Mutating a nanobody against an L7Ae family protein from Megamonas

The target is a ribosomal L7Ae/L30e/S12e/Gadd45 family protein from Megamonas: MKSRKLINILSMACRAGKILSGEFVIEKALAGRHNIKLILLAEDTAQATQAKYEKLAEKHKILLRKTPLTKEELANSIGKTDRAAAAVCDDGFGKAVLKILDN

The starting binder is a nanobody of 124 residues: EVQLVESGGGLVQPGGSLTLSCAASGFSVSGEGMAWYRQAPGKKRELVAGIFEFDSTHYMDSVKGRFTISRDNAKNSVYLQMNSLRAEDTAVYYCATPDPRSDLFKKGRPELLWGQGTLVTVSS

Here is the predicted structure of the unmutated complex.
Amino acid sequence: MKSRKLINILSMACRAGKILSGEFVIEKALAGRHNIKLILLAEDTAQATQAKYEKLAEKHKILLRKTPLTKEELANSIGKTDRAAAAVCDDGFGKAVLKILDN
Amino acid sequence: EVQLVESGGGLVQPGGSLTLSCAASGFSVSGEGMAWYRQAPGKKRELVAGIFEFDSTHYMDSVKGRFTISRDNAKNSVYLQMNSLRAEDTAVYYCATPDPRSDLFKKGRPELLWGQGTLVTVSS
């Protein structure tokens, strides 16, 4: 199941210090020096929020993907509550997540 | 019982090689995300290498080209081949995986299952 595999890999990335979450945190990081390689959206992210991240990702040339995870599930994978988005701050973890999403 | 047991650590000279092994029991390594972490004295535990679905792999930058993670489903084991070892590779190395007993949809971050660690010392 993609959701279980995503939750597992995100929890491992978070334990490695390779996840940022929260709209303010991600936006602030993109405005400065950052190592963000992939932005993930929860499936139930509001359209306005999704559009905001799409514009940010395009501006900064960051890959963006919508996941099958709810905000609760995405947040739980990284030890948080209700997160519309998470940023993967590592090329290897980013590629591993993409393989799960694209297969 | 569900556990991970690391082995293969030891004392090696700079430029040398070691193979670390991680034997899993109580669950299958096939199809699971498996990773090696390390912790040097006074430092945070850091990810070294991971192996995931569809044989995708991840390596920290400082070990790329020197370390190789692999999985042997028949032996229910994961390996870390470490070549061209350097003094800065000295650390306790841990095998880890998301705890297969975890309820992944329960509140809070899924717990990792850790092995006991195996010490690698790179010194002349």
């Amino acid at each position: 199941m993609k959701s279980r595999k995503l939750i597992n890999i995100l929890s491992m990335a978070c334990r490695a210090g390779k996840i940022l979450s929260g709209e303010f945190v991600i936006e602030k990081a993109l405005a400065g020096r950052h190592n963000i390689k992939l932005i993930l959206l929860a499936e139930d992210t509001a359209q306005a929020t999704q559009a905001k991240y799409e514009k940010l990702a395009e501006k900064h040339k960051i890959l963006l993907r919508k996941t099958p995870l709810t905000k609760e599930e995405l947040a739980n994978s990284i030890g948080k509550t209700d997160r519309a988005a998470a940023a993967v701050c590592d090329d290897g973890f980013g590629k591993a997540v993409l393989k799960i999403l694209d297969n | 019982e569900v556990q991970l047991v690391e082995s293969g650590g030891g004392l090696v000279q700079p430029g040398g090689s070691l193979t670390l092994s991680c034997a899993a029991s109580g669950f299958s390594v096939s199809g699971e995300g498996m990773a090696w972490y390390r912790q040097a004295p006074g430092k945070k535990r850091e990810l070294v290498a991971g192996i995931f679905e569809f044989d995708s792999t991840h390596y920290m930058d400082s070990v790329k080209g020197r370390f190789t993670i692999s999985r042997d489903n028949a032996k229910n084991s994961v390996y870390l081949q470490m070549n061209s070892l350097r003094a800065e590779d000295t650390a306790v190395y841990y095998c880890a995986t998301p705890d297969p007993r975890s309820d992944l949809f329960k509140k809070g971050r899924p717990e990792l299952l850790w092995g006991q660690g195996t010490l690698v010392t790179v010194s002349s």

The site is mostly helical. On the target, Ile9, Met12, Phe93 and Ala96 form a hydrophobic patch, bordered by the positive charges of Arg4, Lys5, Arg15 and Lys99. The binder covers the patch with its CDR2 loop, while CDR3 lies along the target's first helix and reaches over to Glu73 and Asn76. Numbering runs sequentially along each chain, without an antibody scheme.

Every structure and binding change here is a computer prediction, with nothing measured. Each variant is made from the best design so far and ranked against it.

The binder's Leu112, in CDR3, rests against the target's Arg15. Does predicted binding go up, go down or stay flat with Leu112 to Ser? It stays flat. Serine hydrogen bonds to the same arginine, so a polar contact may be compensating for a greasy one. The mutation is not kept.

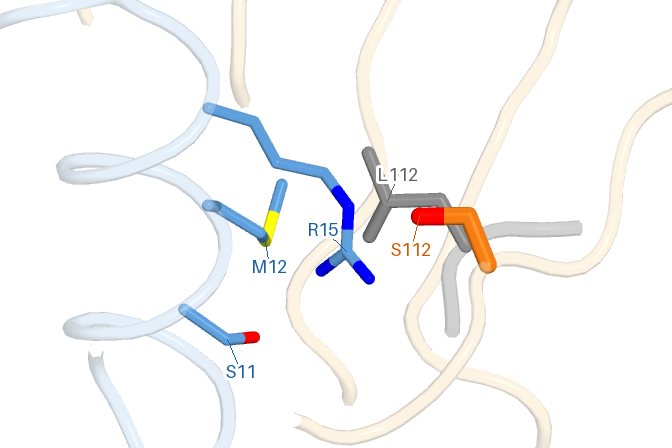
Leu112 to Ser, with the old side chain in gray, the new one in orange, and target Ser11, Met12 and Arg15 in blue. These views use one predicted model apiece and draw its polar contacts as dashes; the discussion ignores those that don't recur across predictions.

Phe105, also in CDR3, lies against the target's Ile7 and Glu73. Is modelled binding lower or higher after Phe105 to Gln? Neither; it is essentially the same. Glutamine only grazes the target's Asn76, while the binder's Arg109 gains contact with target Gly79. The ring seems dispensable in this setting, but replacing it brings no benefit.

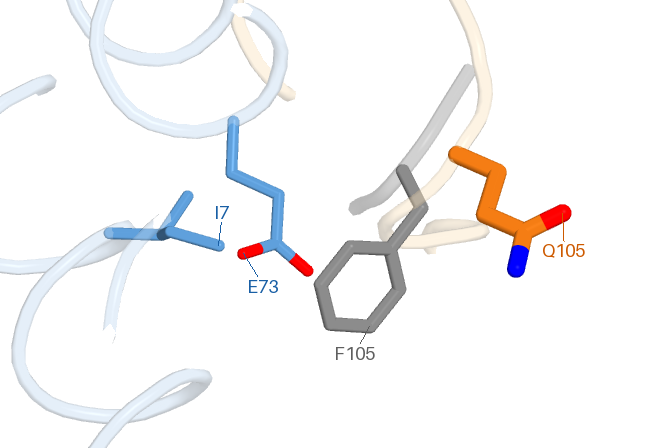
Phe105 to Gln, beside target Ile7 and Glu73.

The binder's Phe52, in CDR2, sits on the hydrophobic patch, and Pro98, in CDR3, touches the target's Asn8 and Met12. Does Phe52 to Ser with Pro98 to His strengthen predicted binding? No, it gets weaker. The binder cannot be placed with confidence, so the new contacts are unknown. A small polar serine probably covers the patch poorly, though either mutation could be responsible.

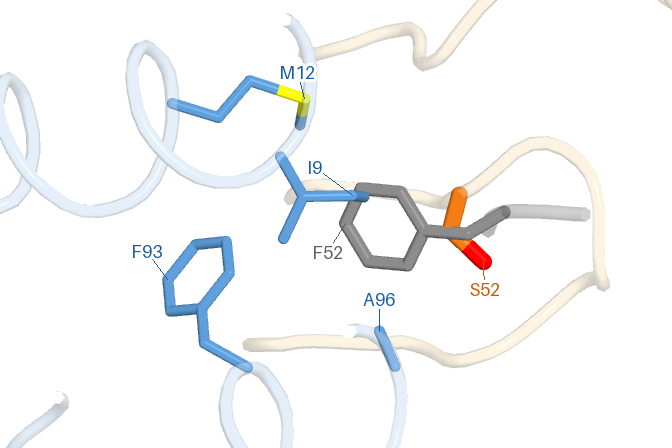
Phe52 to Ser, with target Ile9, Met12, Phe93 and Ala96.

Glu32, in CDR1, forms a salt bridge with the target's Arg4, and Ser56, in CDR2, touches target Ala96 and Lys99. Is computed binding up, down or flat with Glu32 to Trp and Ser56 to Ile? Flat. Tryptophan leans on target Asn8, and isoleucine adds contact with target Lys95. The binder's Gly33 backbone also hydrogen bonds to Asn8, and its Phe105 reaches Arg4. These gains may simply offset the lost salt bridge.

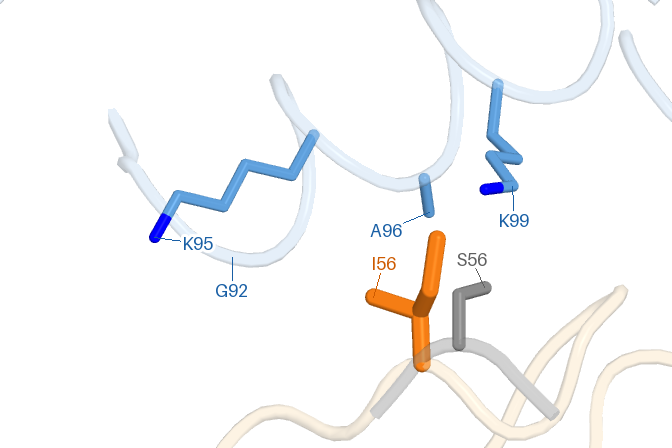
Ser56 to Ile, near target Gly92, Lys95, Ala96 and Lys99.

The binder's Phe52 ring spans the target's Ile9, Met12, Phe93 and Ala96. Is predicted binding lower or higher after Phe52 to Leu alone? Lower, and no reliable binding arrangement emerges. Leucine is still hydrophobic, which suggests that greasiness is not enough and the patch needs the breadth of an aromatic ring.

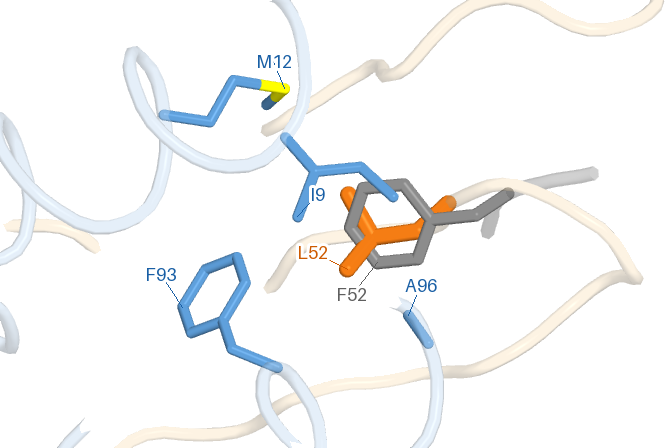
Phe52 to Leu, with target Ile9, Met12, Phe93 and Ala96.

The binder has its own Ala96, at the base of CDR3, which only brushes the target's Met12. Does Ala96 to Lys, combined with Phe52 to Leu over the patch, strengthen modelled binding? No, it weakens, and the binder's position is uncertain. Leucine was unfavorable alone, so all we learn about the lysine is that it does not rescue the loss.

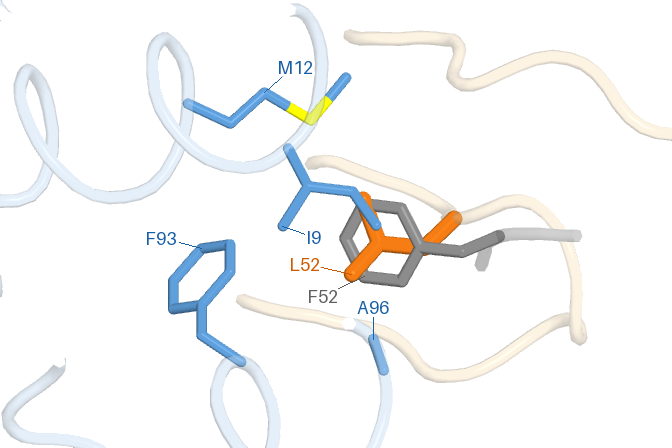
The Phe52 to Leu half of the pair, among target Ile9, Met12, Phe93 and Ala96.

Another variant pairs Phe52 to Asn, over the patch, with Leu112 to Val, where the binder meets the target's Arg15. Does predicted binding rise, fall or hold steady? It falls, with no trustworthy structure to inspect. Since position 112 tolerated serine, the likelier cause is the polar asparagine facing a hydrophobic surface, although valine is not tested separately.

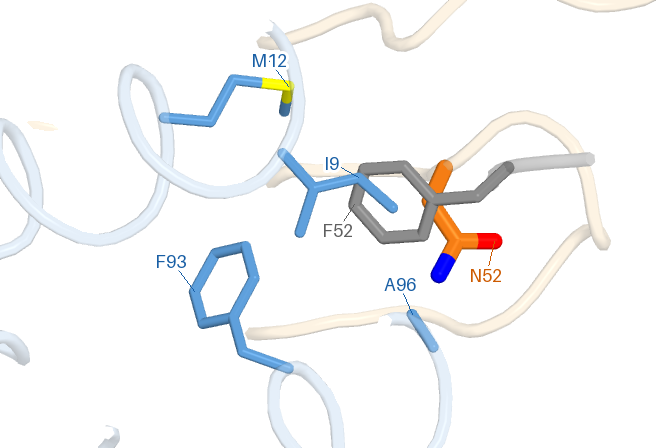
Phe52 to Asn, with target Ile9, Met12, Phe93 and Ala96.

The binder's Pro98 touches the target's Asn8 and Met12. Is computed binding lower or higher after Pro98 to Glu? It is about the same. Glutamate keeps the contact with Asn8 and gives up Met12, which the binder's Ala35 now touches. That exchange may explain why so different a side chain is tolerated.

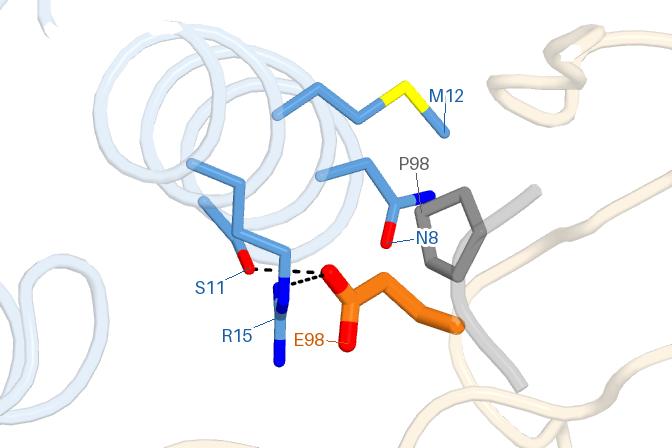
Pro98 to Glu, beside target Asn8, Ser11, Met12 and Arg15.

The binder's Glu32 pairs with target Arg4, and its Ser56 sits against target Ala96 and Lys99. Does Glu32 to Lys with Ser56 to Asn strengthen predicted binding? No, it gets weaker, and the complex cannot be modelled confidently. Lysine would turn an attraction to Arg4 into a repulsion, a plausible cause, but the asparagine may share the blame.

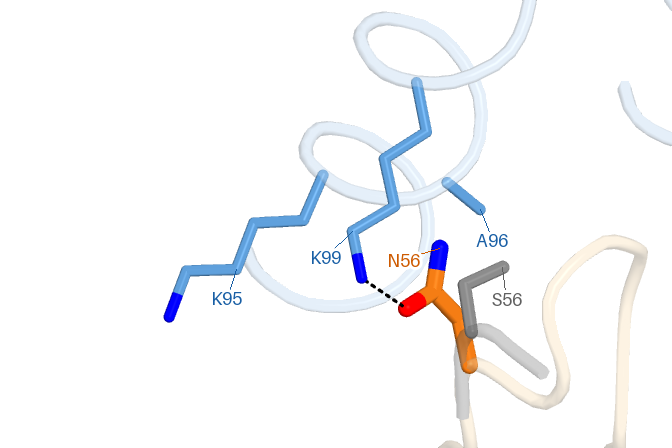
Ser56 to Asn, near target Lys95, Ala96 and Lys99.

With the starting sequence still the best design so far, Ser56 to Arg changes only the binder residue facing target Ala96 and Lys99. Is modelled binding up, down or flat? Down. There is no dependable picture of the new contacts, but a long, positive side chain is probably a poor neighbor for the target's Lys95 and Lys99.

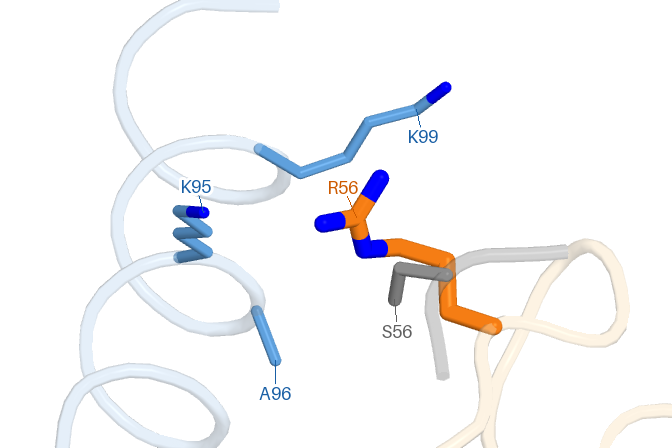
Ser56 to Arg, near target Lys95, Ala96 and Lys99.

Leu104, in CDR3, lies on the target's Arg4 and Ile7. Is predicted binding lower or higher after Leu104 to Pro? Much higher, and this becomes the best design so far. Proline touches the same residues, and the binder's neighboring Phe105 now reaches Arg4 too. The contacts alone hardly explain so large a gain. Proline restricts the backbone, so it may hold the loop in a shape that fits the helix.

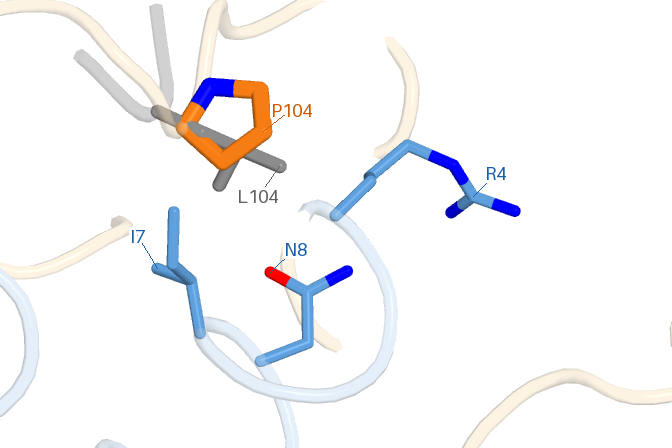
Leu104 to Pro, beside target Arg4, Ile7 and Asn8.

In this new background, Phe54 of CDR2 touches the target's Lys99 and Asn103, and the binder's Leu112 still meets Arg15. Does Phe54 to Arg with Leu112 to Phe strengthen computed binding? No, it becomes far weaker. Arginine hydrogen bonds to Asn103, and phenylalanine spreads over target Ser11, Met12 and Arg15. However, the binder's Ser56 loses target Ala96, and its Arg109 loses Ser11 and a backbone hydrogen bond to target Asn76, which bonds to other CDR3 residues instead. Positive charge near Lys99 or a displaced CDR3 could each be the cause.

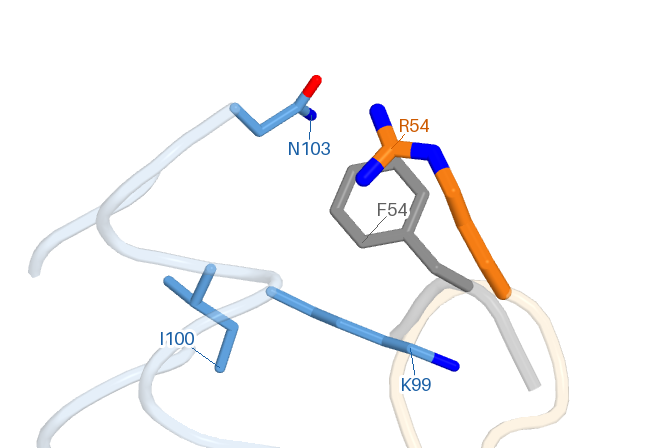
Phe54 to Arg, with target Lys99, Ile100 and Asn103.

His58, in CDR2, hydrogen bonds to the target's Asp90 and touches Phe93, while the binder's Ser56 faces target Ala96 and Lys99. Does predicted binding go up, go down or stay flat with Ser56 to Ile and His58 to Thr? It goes up, and both mutations are carried forward with Pro104. Threonine keeps the Asp90 bond and touches target Gly92 as well as Phe93, while isoleucine extends to target Lys95. CDR3 contacts also shift. The branched side chains may fit this helix more closely, but neither can take the credit alone.

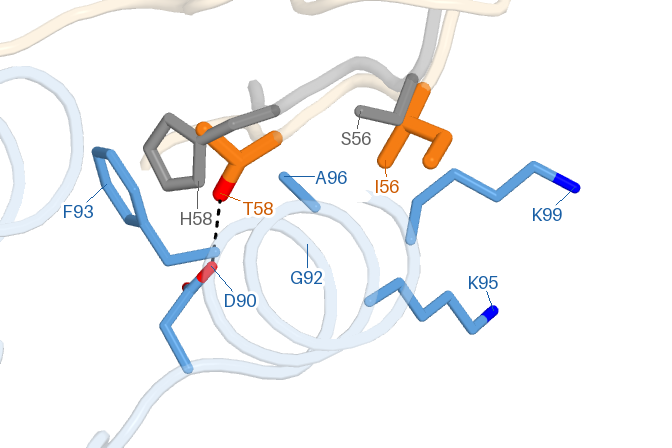
Ser56 to Ile and His58 to Thr, along target Asp90, Gly92, Phe93, Lys95, Ala96 and Lys99.

The binder's Phe52 still covers the patch, and its Phe105 now touches the target's Ser3, Arg4, Ile7 and Glu73. Is modelled binding lower or higher after Phe52 to Gly with Phe105 to Asn? Far lower, with no convincing placement of the binder. Stripping the side chain from position 52 fits the earlier losses there, though removing the second ring may add to the damage.

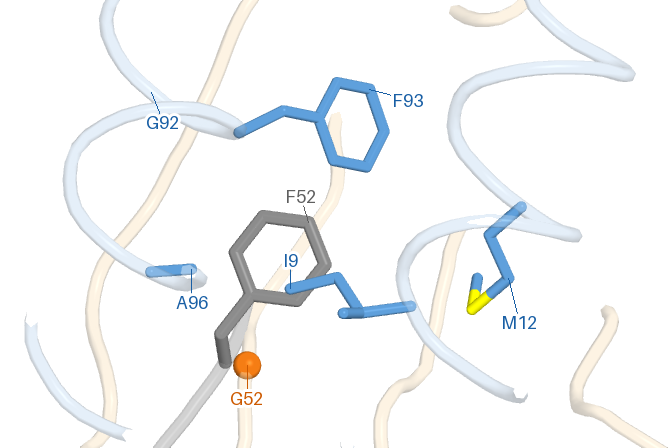
Phe52 to Gly, with target Ile9, Met12, Gly92, Phe93 and Ala96.

The binder's Phe54 now rests only on target Lys99, and Gly108, in CDR3, scarcely reaches target Asn76. Does Phe54 to Ser with Gly108 to Asn strengthen predicted binding? No, it stays about the same, and neither is kept. Both new side chains merely skim the target, while the binder's Arg109 regains its backbone bond to Asn76. The ring at position 54 appears much less important than the one at 52.

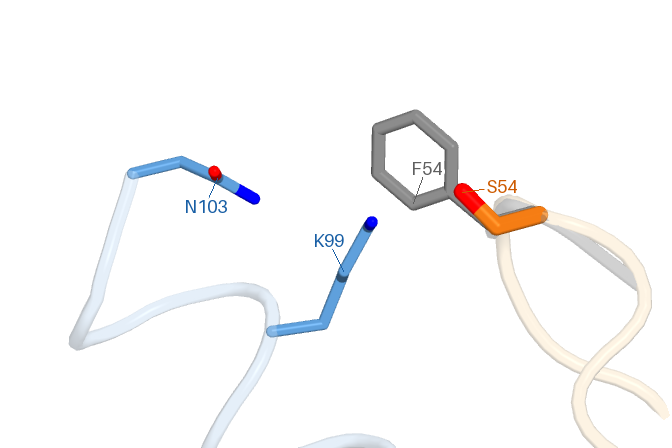
Phe54 to Ser, near target Lys99 and Asn103.

Gly33, in CDR1, makes only glancing contact with the target's Met12. Is computed binding up, down or flat with Gly33 to Tyr? Sharply down. Tyrosine settles on target Met12 and Phe93, but the binder's Phe52 loses Met12 and picks up Gly92, which its Thr58 no longer touches. The binder's Pro110 also loses a backbone hydrogen bond to target Ser11. The new ring seems to crowd Phe52 out of its preferred position.

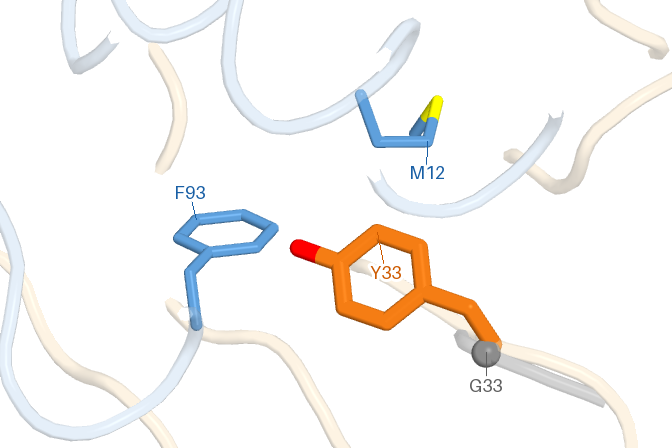
Gly33 to Tyr, beside target Met12 and Phe93.

In CDR3, Pro104 lies on the target's Arg4 and Ile7, while Pro110 touches target Ile7 and Ser11 and makes backbone hydrogen bonds to Ser11 and Arg15. Is predicted binding lower or higher after Pro104 to Trp with Pro110 to Leu? Lower. Tryptophan keeps Ile7 but trades Arg4 for target Glu73 and Asn76. Leucine keeps the packing without the hydrogen bonds, and new contacts from the binder's Tyr37 do not make up the difference. Losing both prolines may loosen the loop, though their effects cannot be separated.

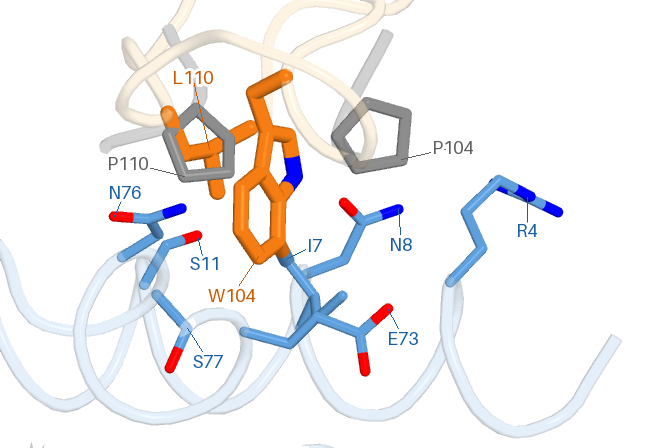
Pro104 to Trp and Pro110 to Leu, with target residues including Arg4, Ile7, Ser11, Glu73 and Asn76.

The binder's Gly33 hardly meets target Met12, and its Ile56 lies across target Lys95, Ala96 and Lys99. Does Gly33 to Glu with Ile56 to Thr strengthen modelled binding? Yes, and this becomes the best design so far. Glutamate forms a salt bridge with the target's Lys5, hydrogen bonds to Asn8 and touches Met12. Threonine keeps Ala96 and Lys99, and the binder's Glu53 and Phe54 gain contact with target Ile100. Unlike tyrosine, glutamate appears to engage the charged rim without disturbing Phe52, though the gain belongs to the pair.

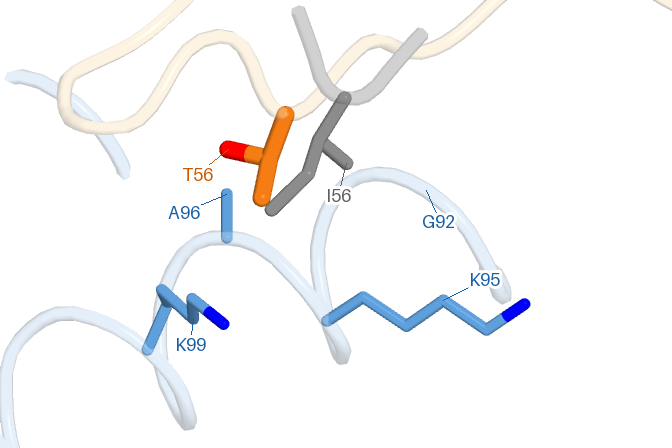
Ile56 to Thr, near target Gly92, Lys95, Ala96 and Lys99.

The binder's Thr56 touches target Ala96 and Lys99. With Glu33 retained, does Thr56 to Ile send predicted binding up, send it down or leave it flat? Down. Isoleucine regains target Lys95, but the binder's Glu53 and Phe54 lose target Ile100, and its Glu33 shifts its packing from target Lys5 to Ile9. This isolates threonine as the better residue in this background, perhaps because its smaller size lets CDR2 sit closer to Ile100.

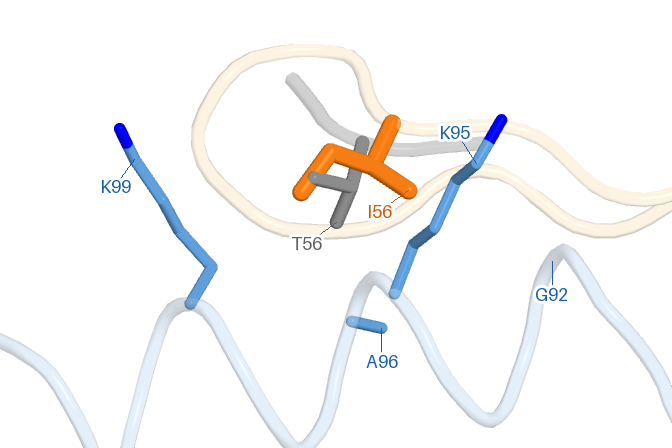
Thr56 to Ile, near target Gly92, Lys95, Ala96 and Lys99.

The best design overall differs from the start by Gly33 to Glu, Ser56 to Thr, His58 to Thr and Leu104 to Pro. It ranks far above the start in predicted binding, and its interface is modelled with confidence.

Its sequence is: EVQLVESGGGLVQPGGSLTLSCAASGFSVSGEEMAWYRQAPGKKRELVAGIFEFDTTTYMDSVKGRFTISRDNAKNSVYLQMNSLRAEDTAVYYCATPDPRSDPFKKGRPELLWGQGTLVTVSS

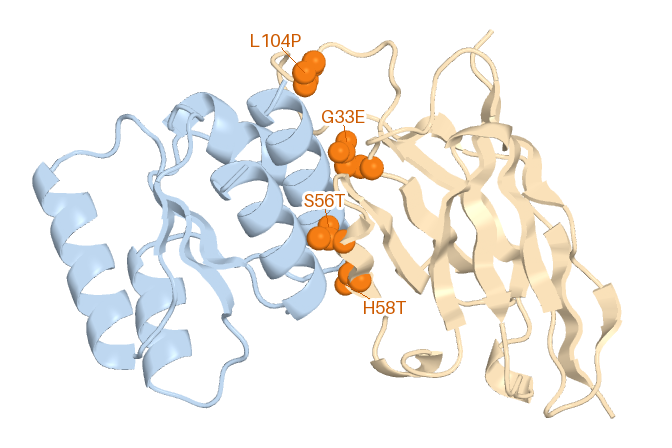
The final complex, with the target in pale blue, the binder in pale orange and the side chains that differ from the start as orange spheres.

For this target, the predictions favor an aromatic ring on the hydrophobic patch. Every variant that replaces the binder's Phe52 fares worse, even with leucine. They also favor proline at binder position 104, against the target's Arg4 and Ile7, the one single mutation that brings a large gain. In the final model, the nearby CDR3 backbone hydrogen bonds to Arg4, and the binder's Pro110 backbone bonds to target Arg15.

Around that core, the favored binder has compact threonines at 56 and 58, the latter bonded to the target's Asp90, and a glutamate at 33 that joins Glu53 in pairing with target Lys5. The benefits of Glu33 and Thr58 are seen only alongside other mutations. Binder positions 54, 98, 105 and 112 look more forgiving, each accepting a polar replacement in at least one variant.

The predictions argue against a bulky ring at binder position 33, against replacing Pro104 and Pro110 together, and against adding positive charge opposite the target's arginines and lysines. Extra contacts are no guarantee of better predicted binding, and they seem to help only when the ring on the patch stays in place.